The target was a mycothiol-dependent maleylpyruvate isomerase metal-binding domain-containing protein from Chloroflexota, and the binder a 124-residue nanobody, numbered sequentially rather than by an antibody scheme.

Target sequence: MSDRNELIERLESTVDSGLGYFLGPGRSSDVKIGDWGVWEVLCHMVYWHQATVSGVEAVAAGAGPYLIDGETDEVNDRFIASMAGRSSDELAEEIRGLQSKLSSAVRQMSDPAATVFIRQSGASASALDRVEQITRHWQSHVDELASAG

Starting nanobody: EVQLVESGGGLVQPGGSLRLSCAASGRISSNANKGWYRQAPGKGRELVAGISGRSGNTGYADSVKGRFTISRDNAKNTLYLQMNSLRPEDTAVYYCAFWEQDYYNPPGPRTFYWGQGTLVTVSS

Predicted complex (target, then binder):
Amino acid sequence: MSDRNELIERLESTVDSGLGYFLGPGRSSDVKIGDWGVWEVLCHMVYWHQATVSGVEAVAAGAGPYLIDGETDEVNDRFIASMAGRSSDELAEEIRGLQSKLSSAVRQMSDPAATVFIRQSGASASALDRVEQITRHWQSHVDELASAG
Amino acid sequence: EVQLVESGGGLVQPGGSLRLSCAASGRISSNANKGWYRQAPGKGRELVAGISGRSGNTGYADSVKGRFTISRDNAKNTLYLQMNSLRPEDTAVYYCAFWEQDYYNPPGPRTFYWGQGTLVTVSS
Repeated sequence: MSDRNELIERLESTVDSGLGYFLGPGRSSDVKIGDWGVWEVLCHMVYWHQATVSGVEAVAAGAGPYLIDGETDEVNDRFIASMAGRSSDELAEEIRGLQSKLSSAVRQMSDPAATVFIRQSGASASALDRVEQITRHWQSHVDELASAG
Repeated sequence: EVQLVESGGGLVQPGGSLRLSCAASGRISSNANKGWYRQAPGKGRELVAGISGRSGNTGYADSVKGRFTISRDNAKNTLYLQMNSLRPEDTAVYYCAFWEQDYYNPPGPRTFYWGQGTLVTVSS
């Protein structure tokens, strides 16, 4: 599946480039987007990878998709609080592991069009939809943080 | 042991309505996602609607959005699907399903509970 591999490789490249920001100039940046500094944005990126991997792997194993449970701000705040004490290096290592799992799971799916995720809006997303959504999500957040600082 | 029993299926004319129910017994996590799947003749099983565990966030397949409503009654441990404006292409066996979701220890096996299904036939 050339289109599937191309989307995955684009995400992998985007994540690698984005981690370059968080582990480089982002370490000392005082930029805030709303109430979030650079570290909170990185936590948020962990969550989206974690949730997406969870949905893809569950559906591939014959279970159901990942559903957001709660209001967006509440979910984000709860997850960020749970990451307290973790360094940017630890978060980056977790993201690399999650990206490896995501890439492998999506490449191996027999039906990459099956719903793996239901967004807060109620919109269904396939594995390929999530790969594209996460890529844009990384690009948007990194651009926002880098341009503000 | 968790058991899910669907009811409310039947024969209905196009444009009609049906309400499916799913009674759950046994110990099920309050955080379990709940949903309805359907399987039309000669097709794979597809997610129709889902509702998240505690907060009740809902999502729908595009083909049923605006016509179907998923709901639950936690006190009765019951899941519902209100199906309005039914079409012949909605003909399928409908399955209720419950599945757990782990926010903090991702990639683990997820227990997925299925019912036995209830047939919905939409025909003139």

The starting design lay along the target's loop from A63 to G70. Its CDR2 hydrogen-bonded around target D69, while CDR3 covered target A63 to L67 and reached the helix bearing S54 and A58. All structures and outcomes here are a model's predictions, unconfirmed by experiment. Each mutant was compared with the parent sequence, the best design up to then.

## Mutant 1

S52->R/F112->Y changed a CDR2 serine that touched target L67 and hydrogen-bonded to D69, and a CDR3 ring resting on target A63 and G64. The modelled interaction got much weaker, with no reliable placement. Arginine could complement D69 in charge, but may have been too long here.

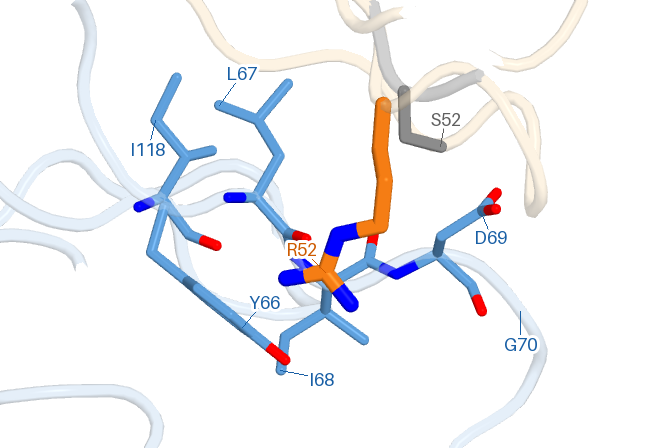
S52->R overlaid on the parent pose near target L67 and D69, with the old side chain gray, the new orange and target residues blue. These views use one predicted model apiece and draw its polar contacts as dashes; the text follows the consensus of the predictions, so the two can differ.

## Mutant 2

W99->T/Y103->S replaced two CDR3 aromatics. W99 had covered target G64 and P65, bonding to the P65 backbone, and Y103 had touched target Y66. This was a far poorer predicted binder, without a dependable pose. Small polar side chains probably left the loop uncovered.

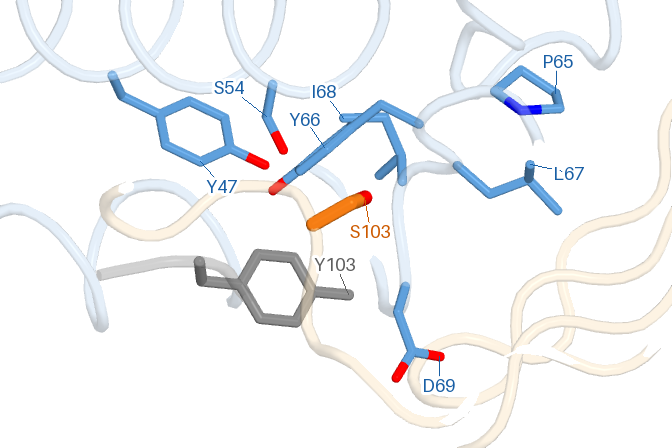
Y103->S overlaid on the parent pose near target Y47 and Y66.

## Mutant 3

In S55->T/Y104->G, the serine had hydrogen-bonded to target D69 and the G70 backbone, while the tyrosine only grazed target Q50, R78, F79 and S82. Predicted binding fell sharply, and no pose was convincing. Branching may have disturbed the serine's bonds, or glycine may have loosened CDR3.

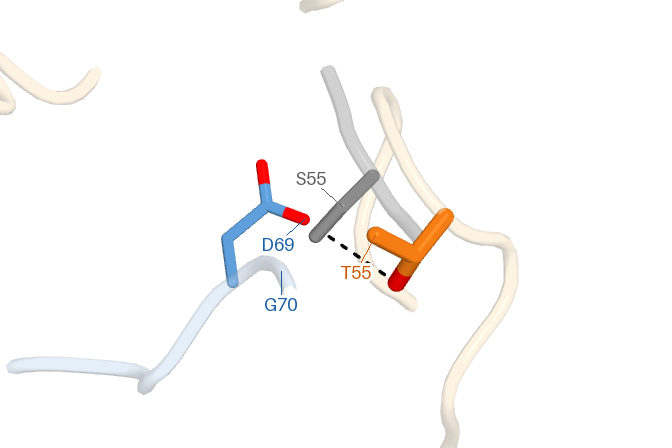
S55->T beside target D69 and G70.

## Mutant 4

S55->Y/T58->N/P107->R altered the same serine and two peripheral residues: T58 near target I118 and G122, and P107 near target V53, E57 and K101. The modelled interaction got weaker. R107 formed a salt bridge with target E94 but approached the like-charged R86. Y55 kept only its backbone hydrogen bond to D69, and losing the serine's other bonds may have outweighed new CDR3 contacts.

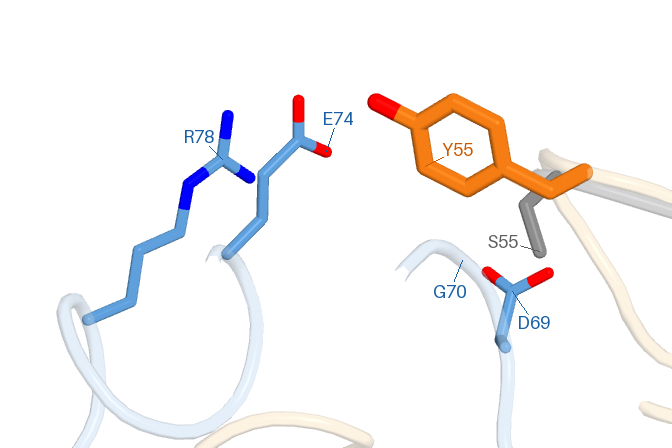
S55->Y beside target D69 and G70.

## Mutant 5

N31->T/R110->P/F112->D combined a CDR1 position lacking steady contacts with two CDR3 changes. R110 had bonded to target S54 and touched A58, and F112 had covered target A63 and G64. The result was a much poorer predicted binder that could not be placed reliably. Proline may have distorted CDR3, and aspartate brought charge to a nonpolar patch.

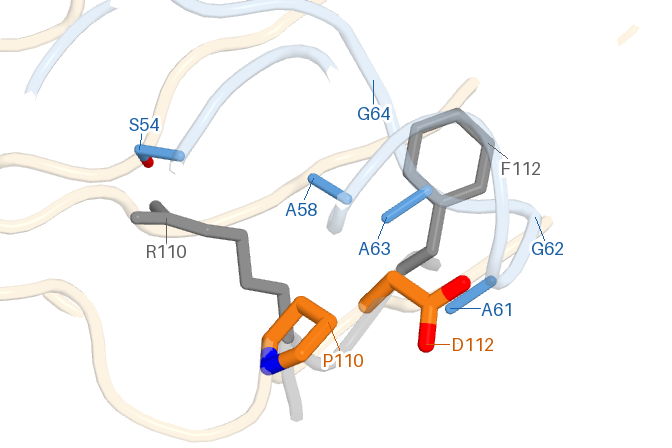
F112->D and R110->P near target S54, A58, A63 and G64.

## Mutant 6

N57->H/G59->V/Y104->E replaced an asparagine bonded to target Q120 and the I68 and G70 backbone, a glycine skimming target I118 and G122, and the lightly engaged tyrosine. It was a poorer predicted binder. V59 reached target L67, I118 and G122, but H57 merely touched G70 and E104 made no lasting contact. Binder R54 and S55 each lost a hydrogen bond too, suggesting that added packing could not repay a damaged polar network.

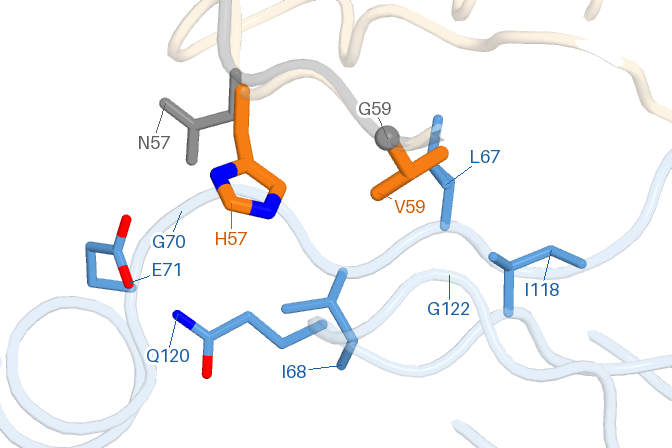
N57->H and G59->V near target L67, G70, I118 and Q120, with the parent overlaid on the new pose.

## Mutant 7

S52->P/R110->L removed the side chains that bonded to target D69 and S54, respectively. The modelled interaction weakened greatly, leaving the pose uncertain. Neither new side chain could hydrogen-bond, though either replacement might have been responsible.

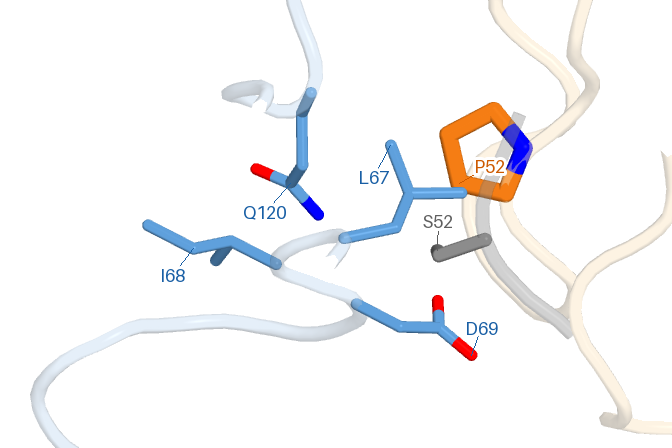
S52->P near target L67 and D69.

## Mutant 8

P107->D/R110->P changed the proline lying loosely by target E57 and the arginine contacting target S54 and A58. Predicted binding was far poorer, with no settled pose. Aspartate may have repelled E57, and relocating a proline may have reshaped CDR3.

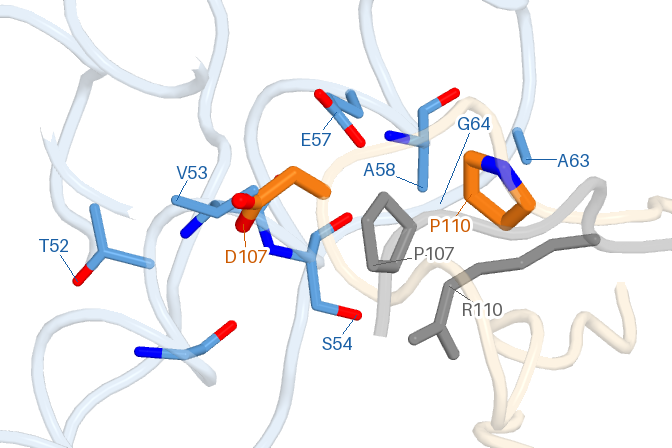
P107->D and R110->P overlaid on the parent pose near target S54, E57 and A58.

## Mutant 9

T58->Q/W99->H altered the threonine at the edge of target I118 and G122, and the tryptophan over target G64 and P65. The modelled interaction got much weaker, and no trustworthy complex emerged. Histidine's smaller ring probably could not reproduce tryptophan's combination of coverage and backbone bonding.

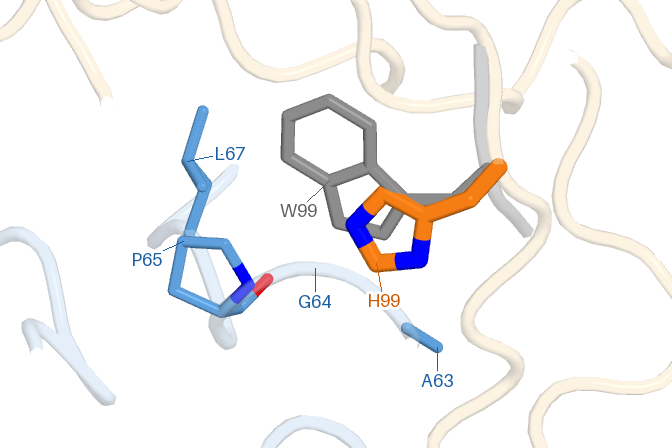
W99->H overlaid on the parent pose near target G64 and P65.

## Mutant 10

G56->S/Y103->L/R110->Y replaced a glycine brushing target D69, the tyrosine against target Y66, and the arginine at target S54 and A58. This was a better predicted binder and became the parent sequence. L103 nestled among target Y47, Q50, A51, Y66 and F79, its backbone bonding to Q50. Y110 lay on target E57 and A58, while S56 made no steady contact. Leucine's fit in the largely hydrophobic pocket was a plausible, though not isolated, cause.

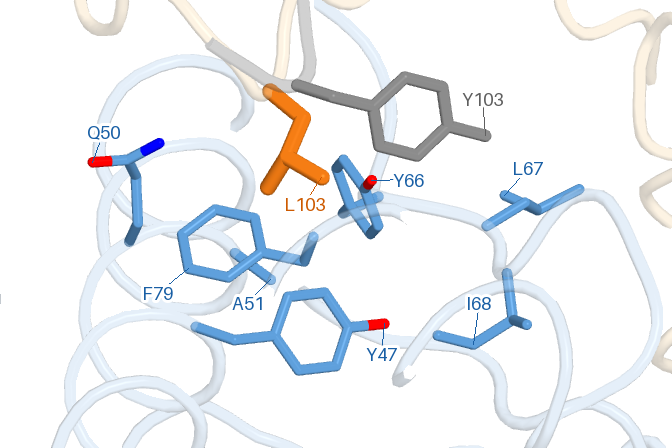
Y103->L among target Y47, Q50, A51, Y66 and F79.

## Mutant 11

N31->T/G108->R changed two residues with no lasting hold on the target. The modelled interaction got stronger, and both replacements were carried forward. T31 stayed unengaged, whereas R108 formed a salt bridge with target E57, the likelier source of the gain. Binder Y60 also made backbone bonds to target G122 and S124.

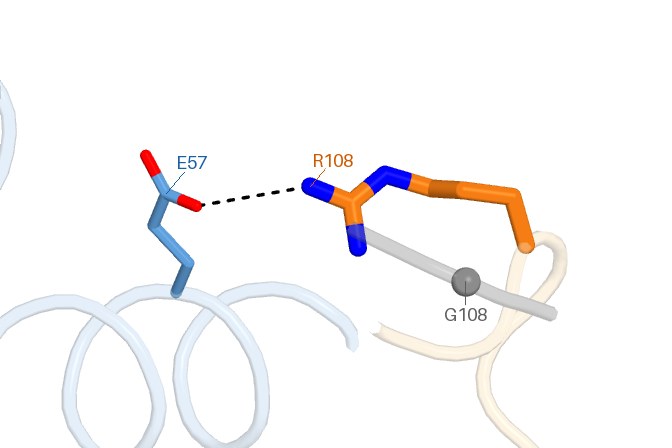
G108->R beside target E57, with the parent overlaid on the new pose.

## Mutant 12

S52->I/G53->Q/T58->P changed the serine bonded to target D69, a glycine just reaching D69, and the threonine near target I118. The mutant was a far poorer predicted binder with no credible pose. Isoleucine removed a hydroxyl, and the other replacements may have strained CDR2.

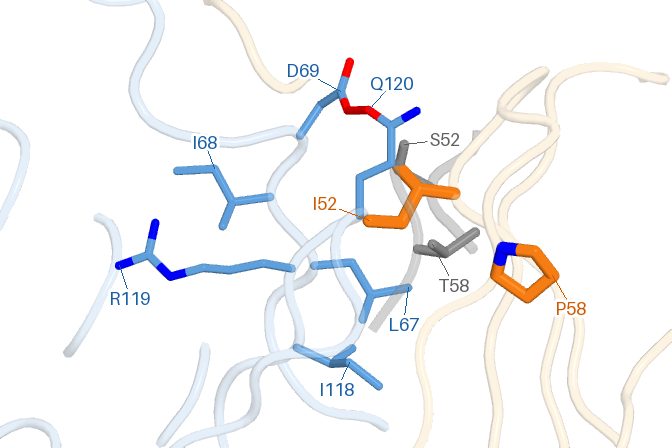
S52->I and T58->P near target L67, D69 and I118.

## Mutant 13

N33->K/S55->E/R108->K replaced the residues touching target L67, bonding to D69 and G70, and pairing with E57, respectively. Predicted binding dropped steeply, and the placement became unreliable. K108 preserved the charge, so likelier culprits were glutamate beside acidic D69 or lysine against nonpolar L67.

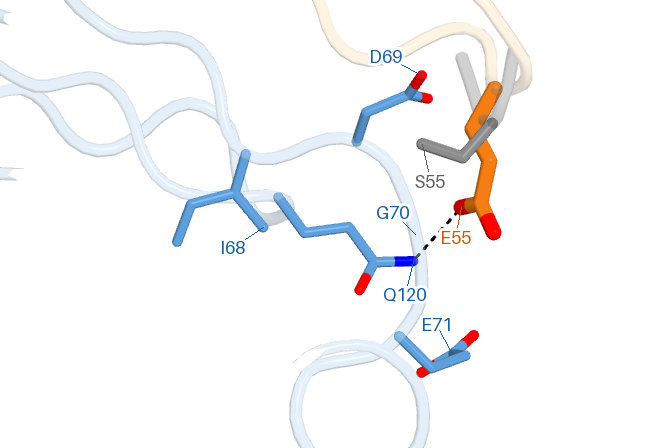
S55->E near target D69, G70 and E71.

## Mutant 14

T111->V/F112->A changed a threonine grazing target A63 and the ring covering target A63 and G64. The modelled interaction strengthened, making this the parent sequence. V111 remained marginal and A112 still touched A63, while binder W99 gained contact with A63 and a bond to the G64 backbone. Removing the ring may have let tryptophan settle closer, although R108 now neared the like-charged target K101.

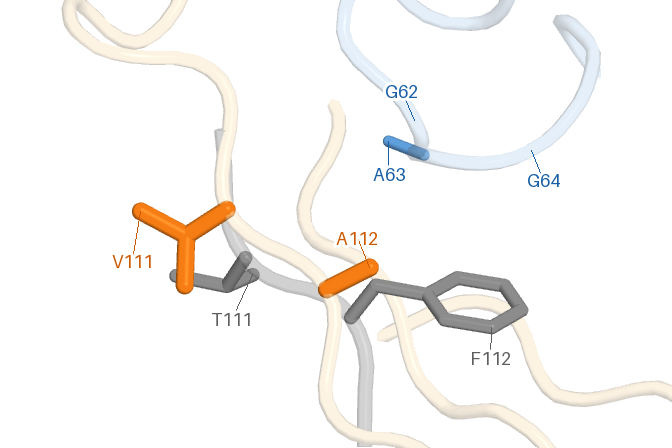
F112->A and T111->V beside target G62, A63 and G64.

## Mutant 15

S52->P/W99->L/L103->V altered the serine at target D69, the tryptophan along target A63 to P65, and the leucine in the target's Y47 pocket. A much poorer predicted binder resulted, lacking any firm pose. Two side-chain hydrogen-bond donors were gone, and valine probably filled the pocket less well.

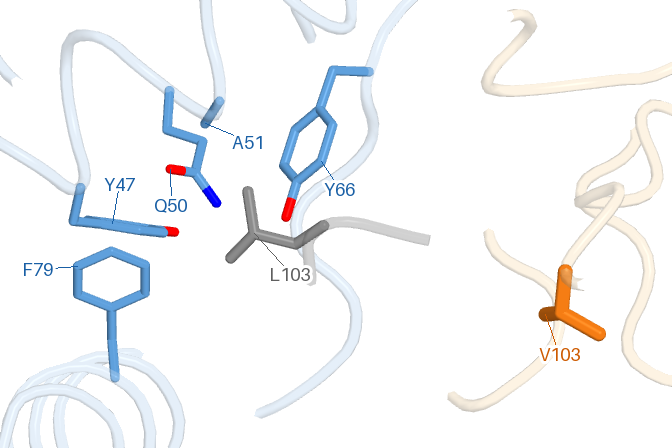
L103->V overlaid on the parent pose among target Y47, Y66 and F79.

## Mutant 16

R54->Y/T58->V/G59->L replaced an arginine by now salt-bridged to target D69 and two residues skirting target I118 and G122. The modelled interaction got much weaker. L59 reached target L67, I118 and Q120, but Y54 kept only the backbone bond to D69, V58 was unengaged, and binder N57 lost its bond to target G70. The lost charge pair and a CDR2 shifted by leucine may both have contributed.

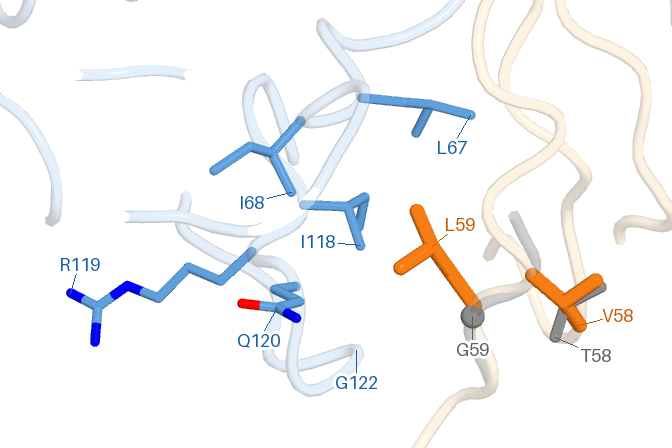
G59->L and T58->V near target L67, I118 and Q120, with the parent overlaid on the new pose.

## Mutant 17

I51->V/Y110->R shortened a residue marginal to target L67 and restored arginine where tyrosine had bonded to target E57 and covered A58 and A61. It was a poorer predicted binder. V51 stayed marginal, while R110 paired with E57 but lost A61, and binder R108 lost its own salt bridge. The arginines apparently competed for one carboxylate.

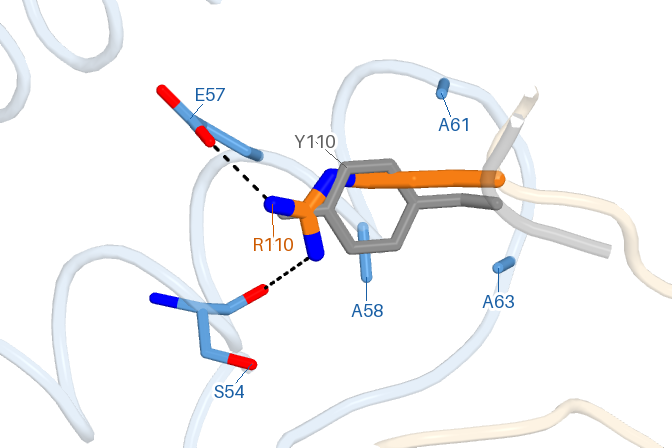
Y110->R near target E57, A58 and A61.

## What the predictions favored

Mutant 14 was best overall, a far better predicted binder than the start, with a confidently modelled interface. It carried N31->T/G56->S/Y103->L/G108->R/R110->Y/T111->V/F112->A.

Final nanobody: EVQLVESGGGLVQPGGSLRLSCAASGRISSTANKGWYRQAPGKGRELVAGISGRSSNTGYADSVKGRFTISRDNAKNTLYLQMNSLRPEDTAVYYCAFWEQDLYNPPRPYVAYWGQGTLVTVSS

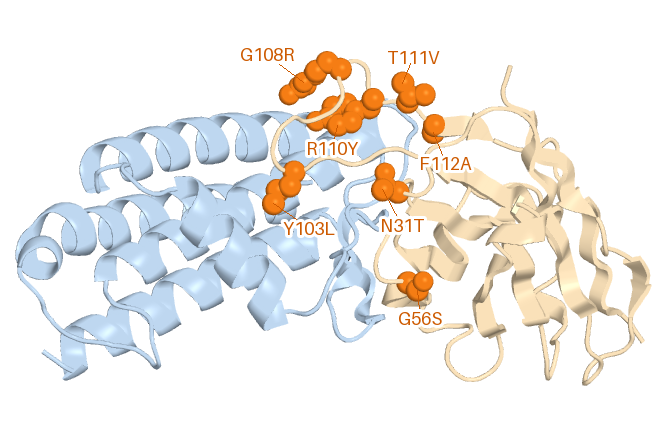
The final complex, with the target pale blue, the binder pale orange and side chains differing from the start as orange spheres.

Since replacements always came in groups, the preferences at single positions were inferences. Around target I68 to G70, the predictions favored keeping the binder's polar network: serines at 52 and 55, arginine at 54 and asparagine at 57. In CDR3 they favored tryptophan at 99 along target A63 to P65, a small neighbor at 112, and leucine at 103 in the pocket lined by target Y47, Y66 and F79. Target E57 was best served by one arginine at 108, with tyrosine at 110 lying along the helix. Binder Q101 and Y60 supplied further hydrogen bonds but were never varied.

The predictions disfavored mutants that shrank W99, put proline at 52 or 110, placed acids near target D69 or E57, or set a second arginine against E57. Extra hydrophobic contact at binder position 59 did not pay when CDR2's polar bonds were lost with it.